Side-chain substitutions in a nanobody directed at an HTH marR-type domain-containing protein

The target was an HTH marR-type domain-containing protein from Actinomycetes.

Target sequence: MSSETPSIAHDGRHSKEAELRRQLGAEVRALQSATDAVDAATAERLGINRTDLHCLDVLTQRDSAAPSELAAALGLTTGSVTAMLDRLARLGYLTREPDPQDRRKSVVRATEETRRGAADLYGPLAEEGAALMARYSLPELELLVDFLRRNRELQERHAERLRERAG

Starting nanobody, numbered sequentially along the chain: QVQLQESGGGLVQSGGSLRLSCAASRNILFFYEMGWYRQAPGNQRELVASITDDGSTNYVDSVKGRFTISRDIAENTVYLQMNSLNPEDTAVYYCKGEADGFRFLLDYWGKGTQVTVSS

Folding the sequences together gives this model.
């Protein structure tokens, strides 16, 4: 498809690339907005804020977490993490227990209510997402994974740069 | 709504066998991992066996060689074949499925089926 012809073919390829790059940027931005809307609706339904929601998400990904691990994952100070954990424990969304390996430390776990609630709220999205992914070939899925991973890493590096400049 | 339903529990004499089934309300490949857990009275729920979406299996030491986890993707069912049962295997057995909910990792549990092994 790439035979060189006079300047029209060359211009057309650059125009197509520019269009696709614009579309990709627009879709990334729109996806961020759509995800924010889901998070806001979920947080409102659960009576928590967005950082609280992120905390619960991290806890569903892990069997447990130390408060310091949560602070790092969420970008919070020690004092902010303590206040968040106190609030979420009062709401029944997580527990704190002594670490079996070192009882002077604590571990945080999502409650069964939180796990059941997550399945109720996000089950339909998971089902539709699985159907969506089934439409792609293996090479296409590999490309999507690669792009998303690299974009995530780019964002994480920039977030760290911004935090370092503030400190 | 994703649902898991266990069946096949009951009373069996020591040395006997049972086959547990876990029927899912959708394609079991939706789950990246499914497994069987058990809970005896007064104890914490513990893993017994698991199977990943690629078919790899894992077992706790106490059941290796006696229990076999398997699946029938066409029937959306995961099985636990339990042989050489002893009274220590008495428990409620639960089916678990784990899925990615984009925002949360999701756990799905069945209601459990009682297995009682008499001496």
């Amino acid at each position: 498809m790439s035979s060189e012809t006079p300047s029209i073919a060359h211009d057309g390829r650059h125009s197509k690339e520019a269009e696709l790059r614009r579309q990709l940027g627009a879709e990334v931005r729109a996806l961020q907005s759509a995800t924010d809307a889901v998070d806001a609706a979920t947080a409102e339904r659960l009576g928590i804020n967005r950082t609280d929601l992120h905390c619960l998400d991290v806890l569903t990904q892990r069997d447990s977490a130390a408060p310091s691990e949560l602070a790092a994952a969420l970008g919070l100070t020690t004092g902010s993490v303590t206040a968040m954990l106190d609030r979420l424990a009062r709401l029944g969304y997580l527990t704190r227990e002594p670490d079996p390996q070192d009882r002077r430390k604590s571990v945080v776990r999502a409650t069964e209510e939180t796990r059941r609630g997550a399945a109720d709220l996000y089950g339909p999205l998971a089902e539709e997402g699985a159907a969506l992914m089934a439409r792609y070939s293996l090479p296409e899925l590999e490309l999507l994974v690669d792009f998303l991973r690299r974009n995530r890493e780019l964002q994480e590096r920039h977030a760290e740069r911004l935090r370092e400049r503030a400190g | 709504q994703v649902q898991l339903q266990e069946s096949g529990g009951g009373l069996v004499q020591s040395g006997g066998s049972l086959r547990l089934s876990c029927a899912a309300s959708r394609n079991i490949l939706f789950f990246y991992e499914m497994g069987w857990y058990r809970q005896a009275p007064g104890n914490q729920r513990e893993l017994v066996a698991s199977i990943t979406d690629d078919g790899s299996t894992n077992y706790v030491d106490s059941v290796k060689g006696r229990f076999t986890i398997s699946r029938d993707i066409a029937e959306n069912t995961v099985y636990l074949q339990m042989n050489s049962l002893n009274p220590e295997d008495t428990a409620v057995y639960y089916c678990k499925g784990e899925a990615d909910g984009f925002r949360f990792l999701l756990d799905y549990w069945g209601k459990g089926t009682q297995v009682t092994v008499s001496s």

All structures and binding effects described here were computed, and none was measured.

The L105V variant showed improved predicted binding relative to the starting design. In CDR3 of the binder, L105 had rested against target Q61 and formed a backbone hydrogen bond to target T60. Valine kept both interactions and also packed against T60, suggesting that its compact, branched side chain sat well on this helix. This variant became the baseline.

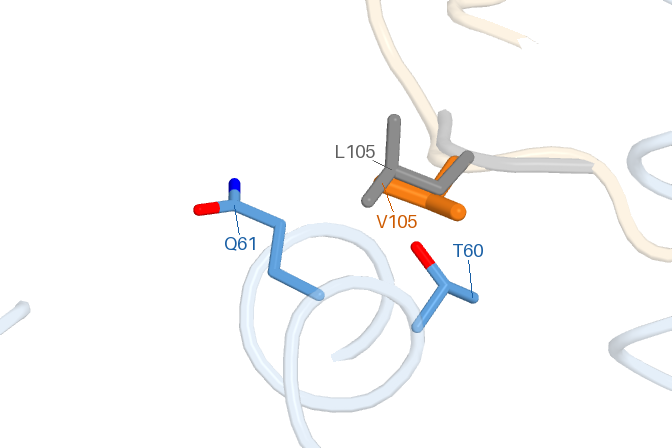
L105V beside target T60 and Q61, with the old side chain in gray, the new one in orange and target residues in blue. In every panel, a dashed line is a polar contact in that particular model; the text follows the consensus of the predictions, so the two can differ.

In terms of predicted binding, F30I with D107E was neither a gain nor a loss relative to the baseline. In CDR1, the binder's F30 had lain against target A126 and E127, whereas isoleucine met E127 and A130. In CDR3, glutamate preserved the salt bridge that aspartate had made with target R115. Each substitution conserved the chemistry of its position, which may explain the tolerance. Neither was kept.

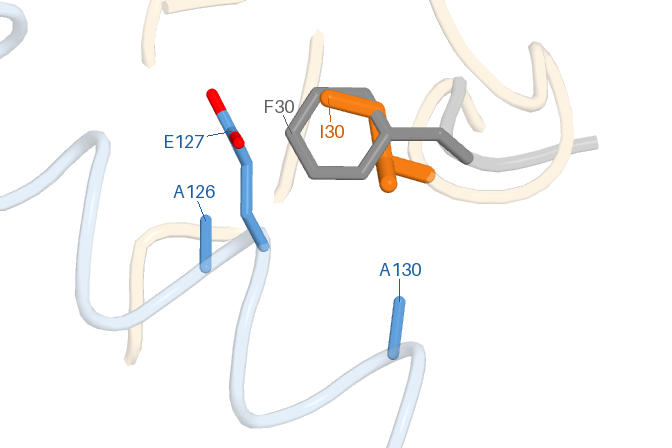
F30I with target A126, E127 and A130.

Under F102M and F104G, the predicted affinity fell sharply, and the binder could no longer be placed reliably on the target. Its F102 had covered target L125, A126, G129 and M133, while F104 had nestled among target L53, L56, D57, T60, A118 and Y122. Glycine would leave that largely nonpolar site empty and loosen the loop, although its effect could not be separated from that of methionine. The pair was discarded.

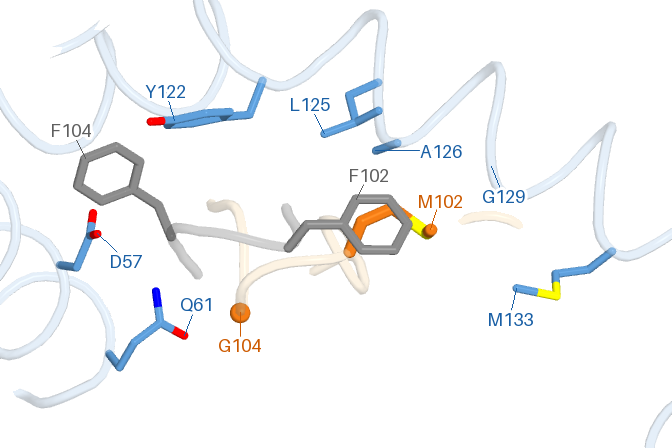
F102M and F104G with target D57, Q61, Y122, L125, A126, G129 and M133.

The variant carrying G101F and F102Q showed stronger predicted binding. The binder's G101 had only grazed the target, but F101 took over the patch of L125, A126, G129 and M133 from its neighbor, leaving Q102 lightly touching target T35 and L125. New backbone hydrogen bonds also joined binder F104 to target D57 and framework residue V2 to target E127. Moving the ring back by one position may have let the loop settle more favorably. Both substitutions entered the baseline.

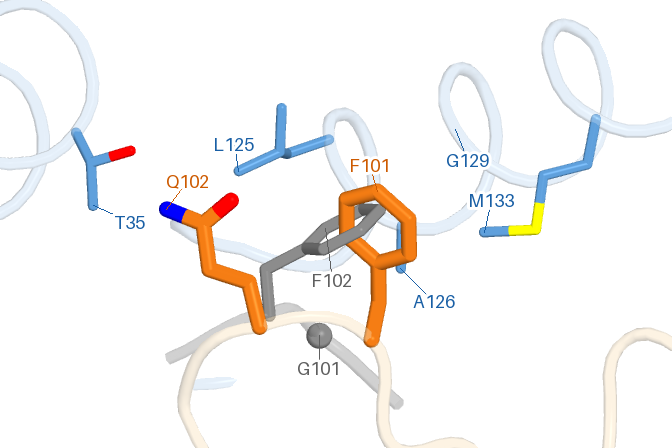
G101F and F102Q with target T35, L125, A126, G129 and M133.

F101V was, by prediction, a large step backward from the baseline. Of the target patch covered by phenylalanine, valine reached only A126, abandoning L125, G129 and M133. Alanine and glycine leave a shallow, open stretch on a helix, and a short side chain was probably unable to span it to the larger nonpolar residues. F101 was retained.

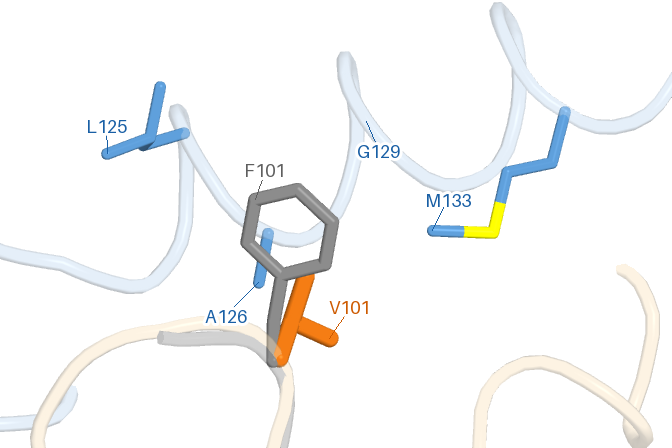
F101V with target L125, A126, G129 and M133.

With F30M and F104Q, the modelled affinity dropped steeply, and no dependable binding arrangement emerged. The pair removed the binder's ring beside target A126 and E127, along with the ring lodged among target L53, L56, A118 and Y122. A polar amide would be a poor match for the latter site, though this variant alone could not assign the loss. Both were set aside.

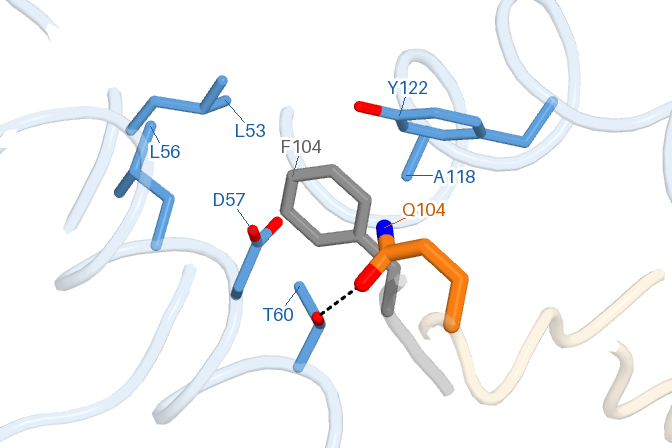
F104Q with target L53, L56, D57, T60, A118 and Y122.

The variant combining R26D and Y32F, both in CDR1, was predicted to bind better. The binder's R26 had formed a salt bridge with target E127, whereas D26 made no lasting contact, and position 32 made none before or after. Binder Y108 gained a hydrogen bond to E127. These contacts did not readily explain the gain, but the salt bridge was evidently dispensable. Both substitutions were carried into the baseline.

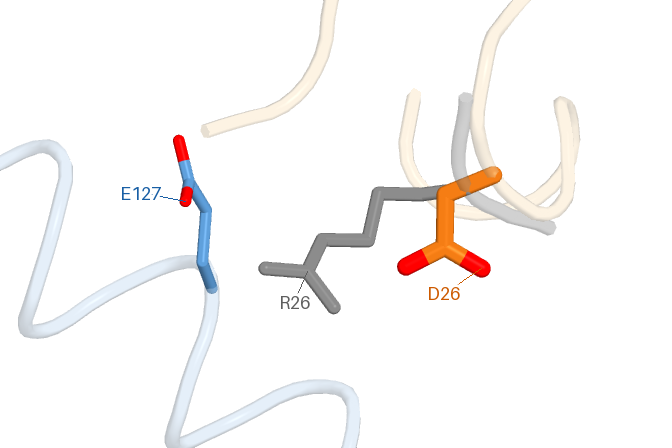
R26D with target E127.

For predicted binding, F30M with Y108F was on a par with the baseline. Methionine stayed against target A126 and E127 but lost the contact that F30 now made with A130. Lacking a hydroxyl, F108 gave up the hydrogen bond to E127 and leaned on target G123, while binder D26 came near the like charge of E127. The hydrogen bond thus seemed inessential, and the tolerance of methionine pointed to F104Q as the likelier cause of the earlier loss. The baseline was left as it was.

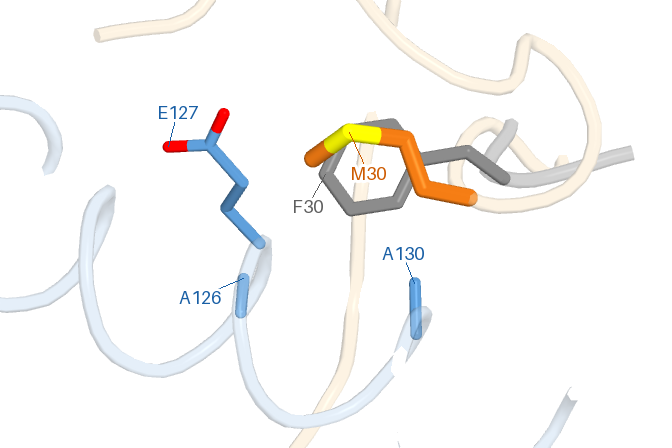
F30M with target A126, E127 and A130.

Under L106F, the predicted affinity moved downward. The leucine, in CDR3, had sat against target A118 and Y122, and phenylalanine extended this to A119 and G123. However, binder D107 lost its salt bridge with target R115, and F104 and F30 lost touch with target T60 and A130, respectively. The larger ring apparently gained its contacts by disturbing those around it, and leucine was kept.

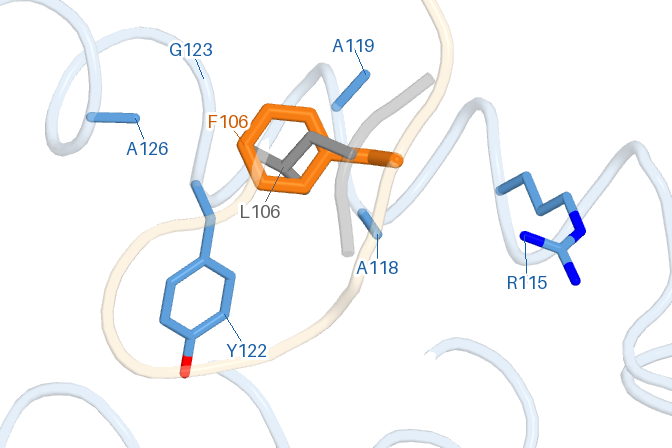
L106F with target R115, A118, A119, Y122, G123 and A126.

The R103K and F104L variant showed reduced predicted binding. The binder's R103 had formed salt bridges with both target D39 and D57. Lysine lay against both but kept only the bridge to D39, consistent with its smaller charged group. L104 retained the backbone hydrogen bond to D57 and much of the packing, but no longer reached target L53 or T60. Either loss could have been responsible, and neither substitution was adopted.

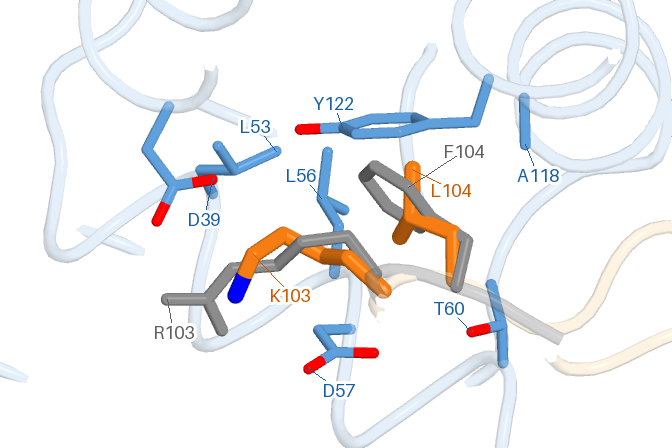
R103K and F104L with target D39, L53, L56, D57, T60, A118 and Y122.

In computed binding, F30R with F101L was a major setback, and the position of the binder became uncertain. Its two phenylalanines had together covered the target helix from L125 to M133. Arginine might have been expected to pair with target E127, but it also brought charge next to A126 and A130, while leucine offered less surface than the ring it replaced. Their separate effects were unresolved, and the pair was dropped.

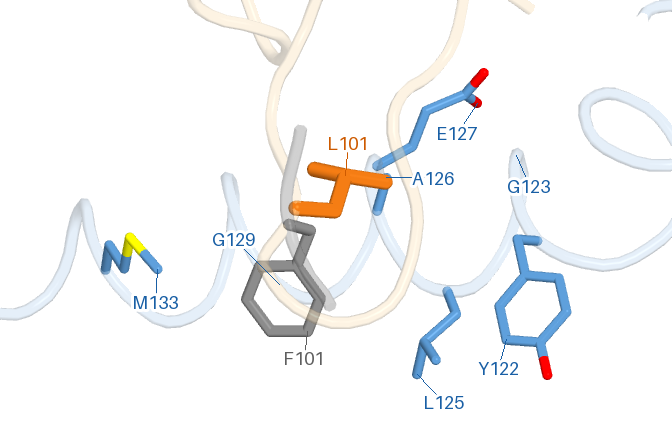
F101L, with the variant laid onto the earlier design's pose, beside target Y122, G123, L125, A126, E127, G129 and M133.

When F101L was combined with L106E, the predicted affinity declined greatly. Binder L101 touched target A126 and G129 but fell short of L125 and M133, much as valine had. E106 stayed against target A118 and Y122 and added A119, placing a carboxylate on a mostly nonpolar surface. Both changes plausibly hurt, and a new backbone hydrogen bond from binder Q1 to target E127 did not compensate. Neither was carried forward.

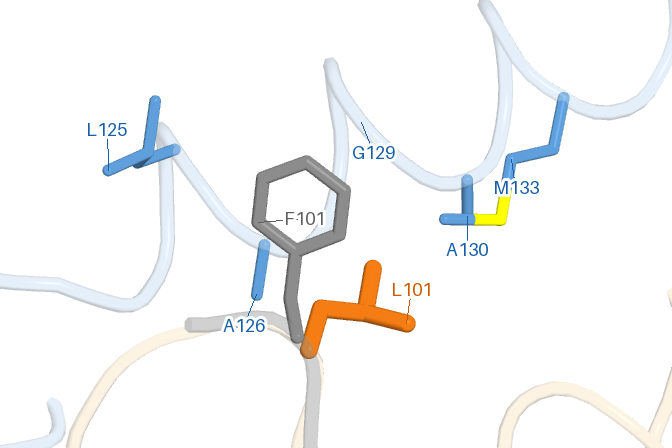
F101L with target L125, A126, G129, A130 and M133.

The V105Y variant showed essentially unchanged predicted binding. Like valine, tyrosine packed against target T60 and Q61 and kept the backbone hydrogen bond to T60. Since both residues made the T60 side-chain contact that leucine had lacked, that contact may have mattered more than size. Valine remained in the baseline.

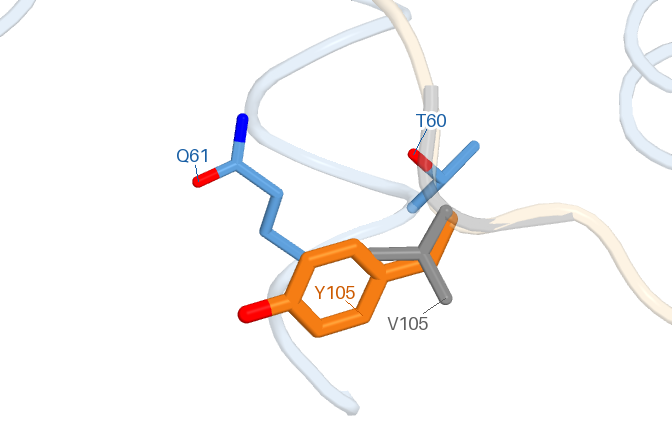
V105Y with target T60 and Q61.

F101Y brought neither a predicted gain nor a predicted loss relative to the baseline. Tyrosine covered target L125, A126, G129 and M133 just as phenylalanine had, and its hydroxyl added no hydrogen bond to the target. Together with the valine and leucine variants, this suggested that the patch called for a broad aromatic ring. Phenylalanine stayed in place.

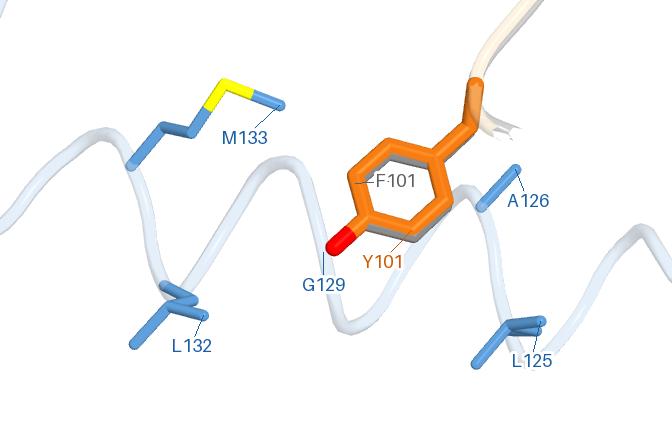
F101Y with target L125, A126, G129, L132 and M133.

Under F104Y and D107I, the predicted affinity fell markedly. Binder Y104 hydrogen-bonded to target D57 and still met Y122, but lost L53, L56, T60 and A118. I107 could not form the salt bridge with target R115 and only brushed R116 and A119. The binder shifted, drawing its F101 away from target G129 and M133. A hydroxyl unwelcome in the nonpolar site, the missing charge pair, or both may have caused the move. The pair was not kept.

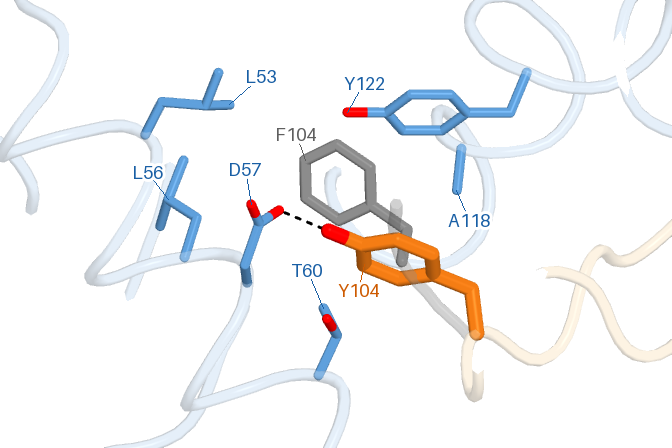
F104Y with target L53, L56, D57, T60, A118 and Y122.

The best design overall carried R26D, Y32F, G101F, F102Q and L105V. It was predicted to bind far better than the starting nanobody, and its interface was modelled with confidence.

Final sequence: QVQLQESGGGLVQSGGSLRLSCAASDNILFFFEMGWYRQAPGNQRELVASITDDGSTNYVDSVKGRFTISRDIAENTVYLQMNSLNPEDTAVYYCKGEADFQRFVLDYWGKGTQVTVSS

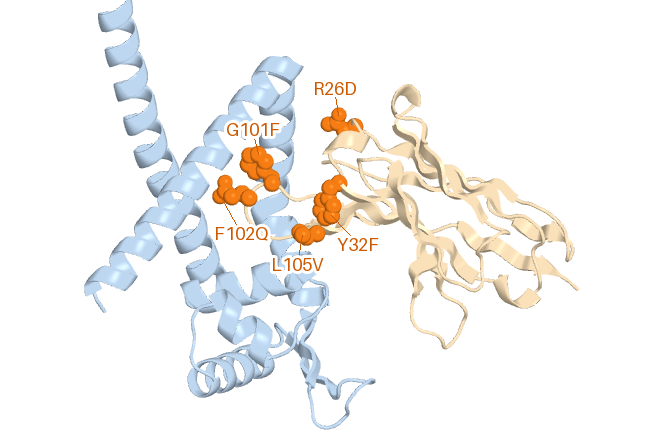
The final complex, with the target in pale blue, the binder in pale orange and the side chains that differ from the start as orange spheres.

Taken together, the predictions favored a binder whose CDR3 presented two aromatic rings to the target's helices. Position 101 needed phenylalanine or tyrosine to span target L125 to M133. Position 104 fared best with phenylalanine among target L53, L56, A118 and Y122, although it was only ever changed alongside another residue. Around these rings, the favored arrangement had arginine at 103 bridging target D39 and D57, leucine at 106 against target A118 and Y122, and an acidic residue at 107 facing target R115. Position 105 accepted valine or tyrosine, with its backbone bonded to target T60, and position 30 tolerated several nonpolar side chains. The predictions argued against aliphatic residues at 101 and a bulky ring at 106. With less certainty, because they came from paired substitutions, they also disfavored smaller or more polar residues at 104, charge at 30 or 106, and loss of the acid at 107.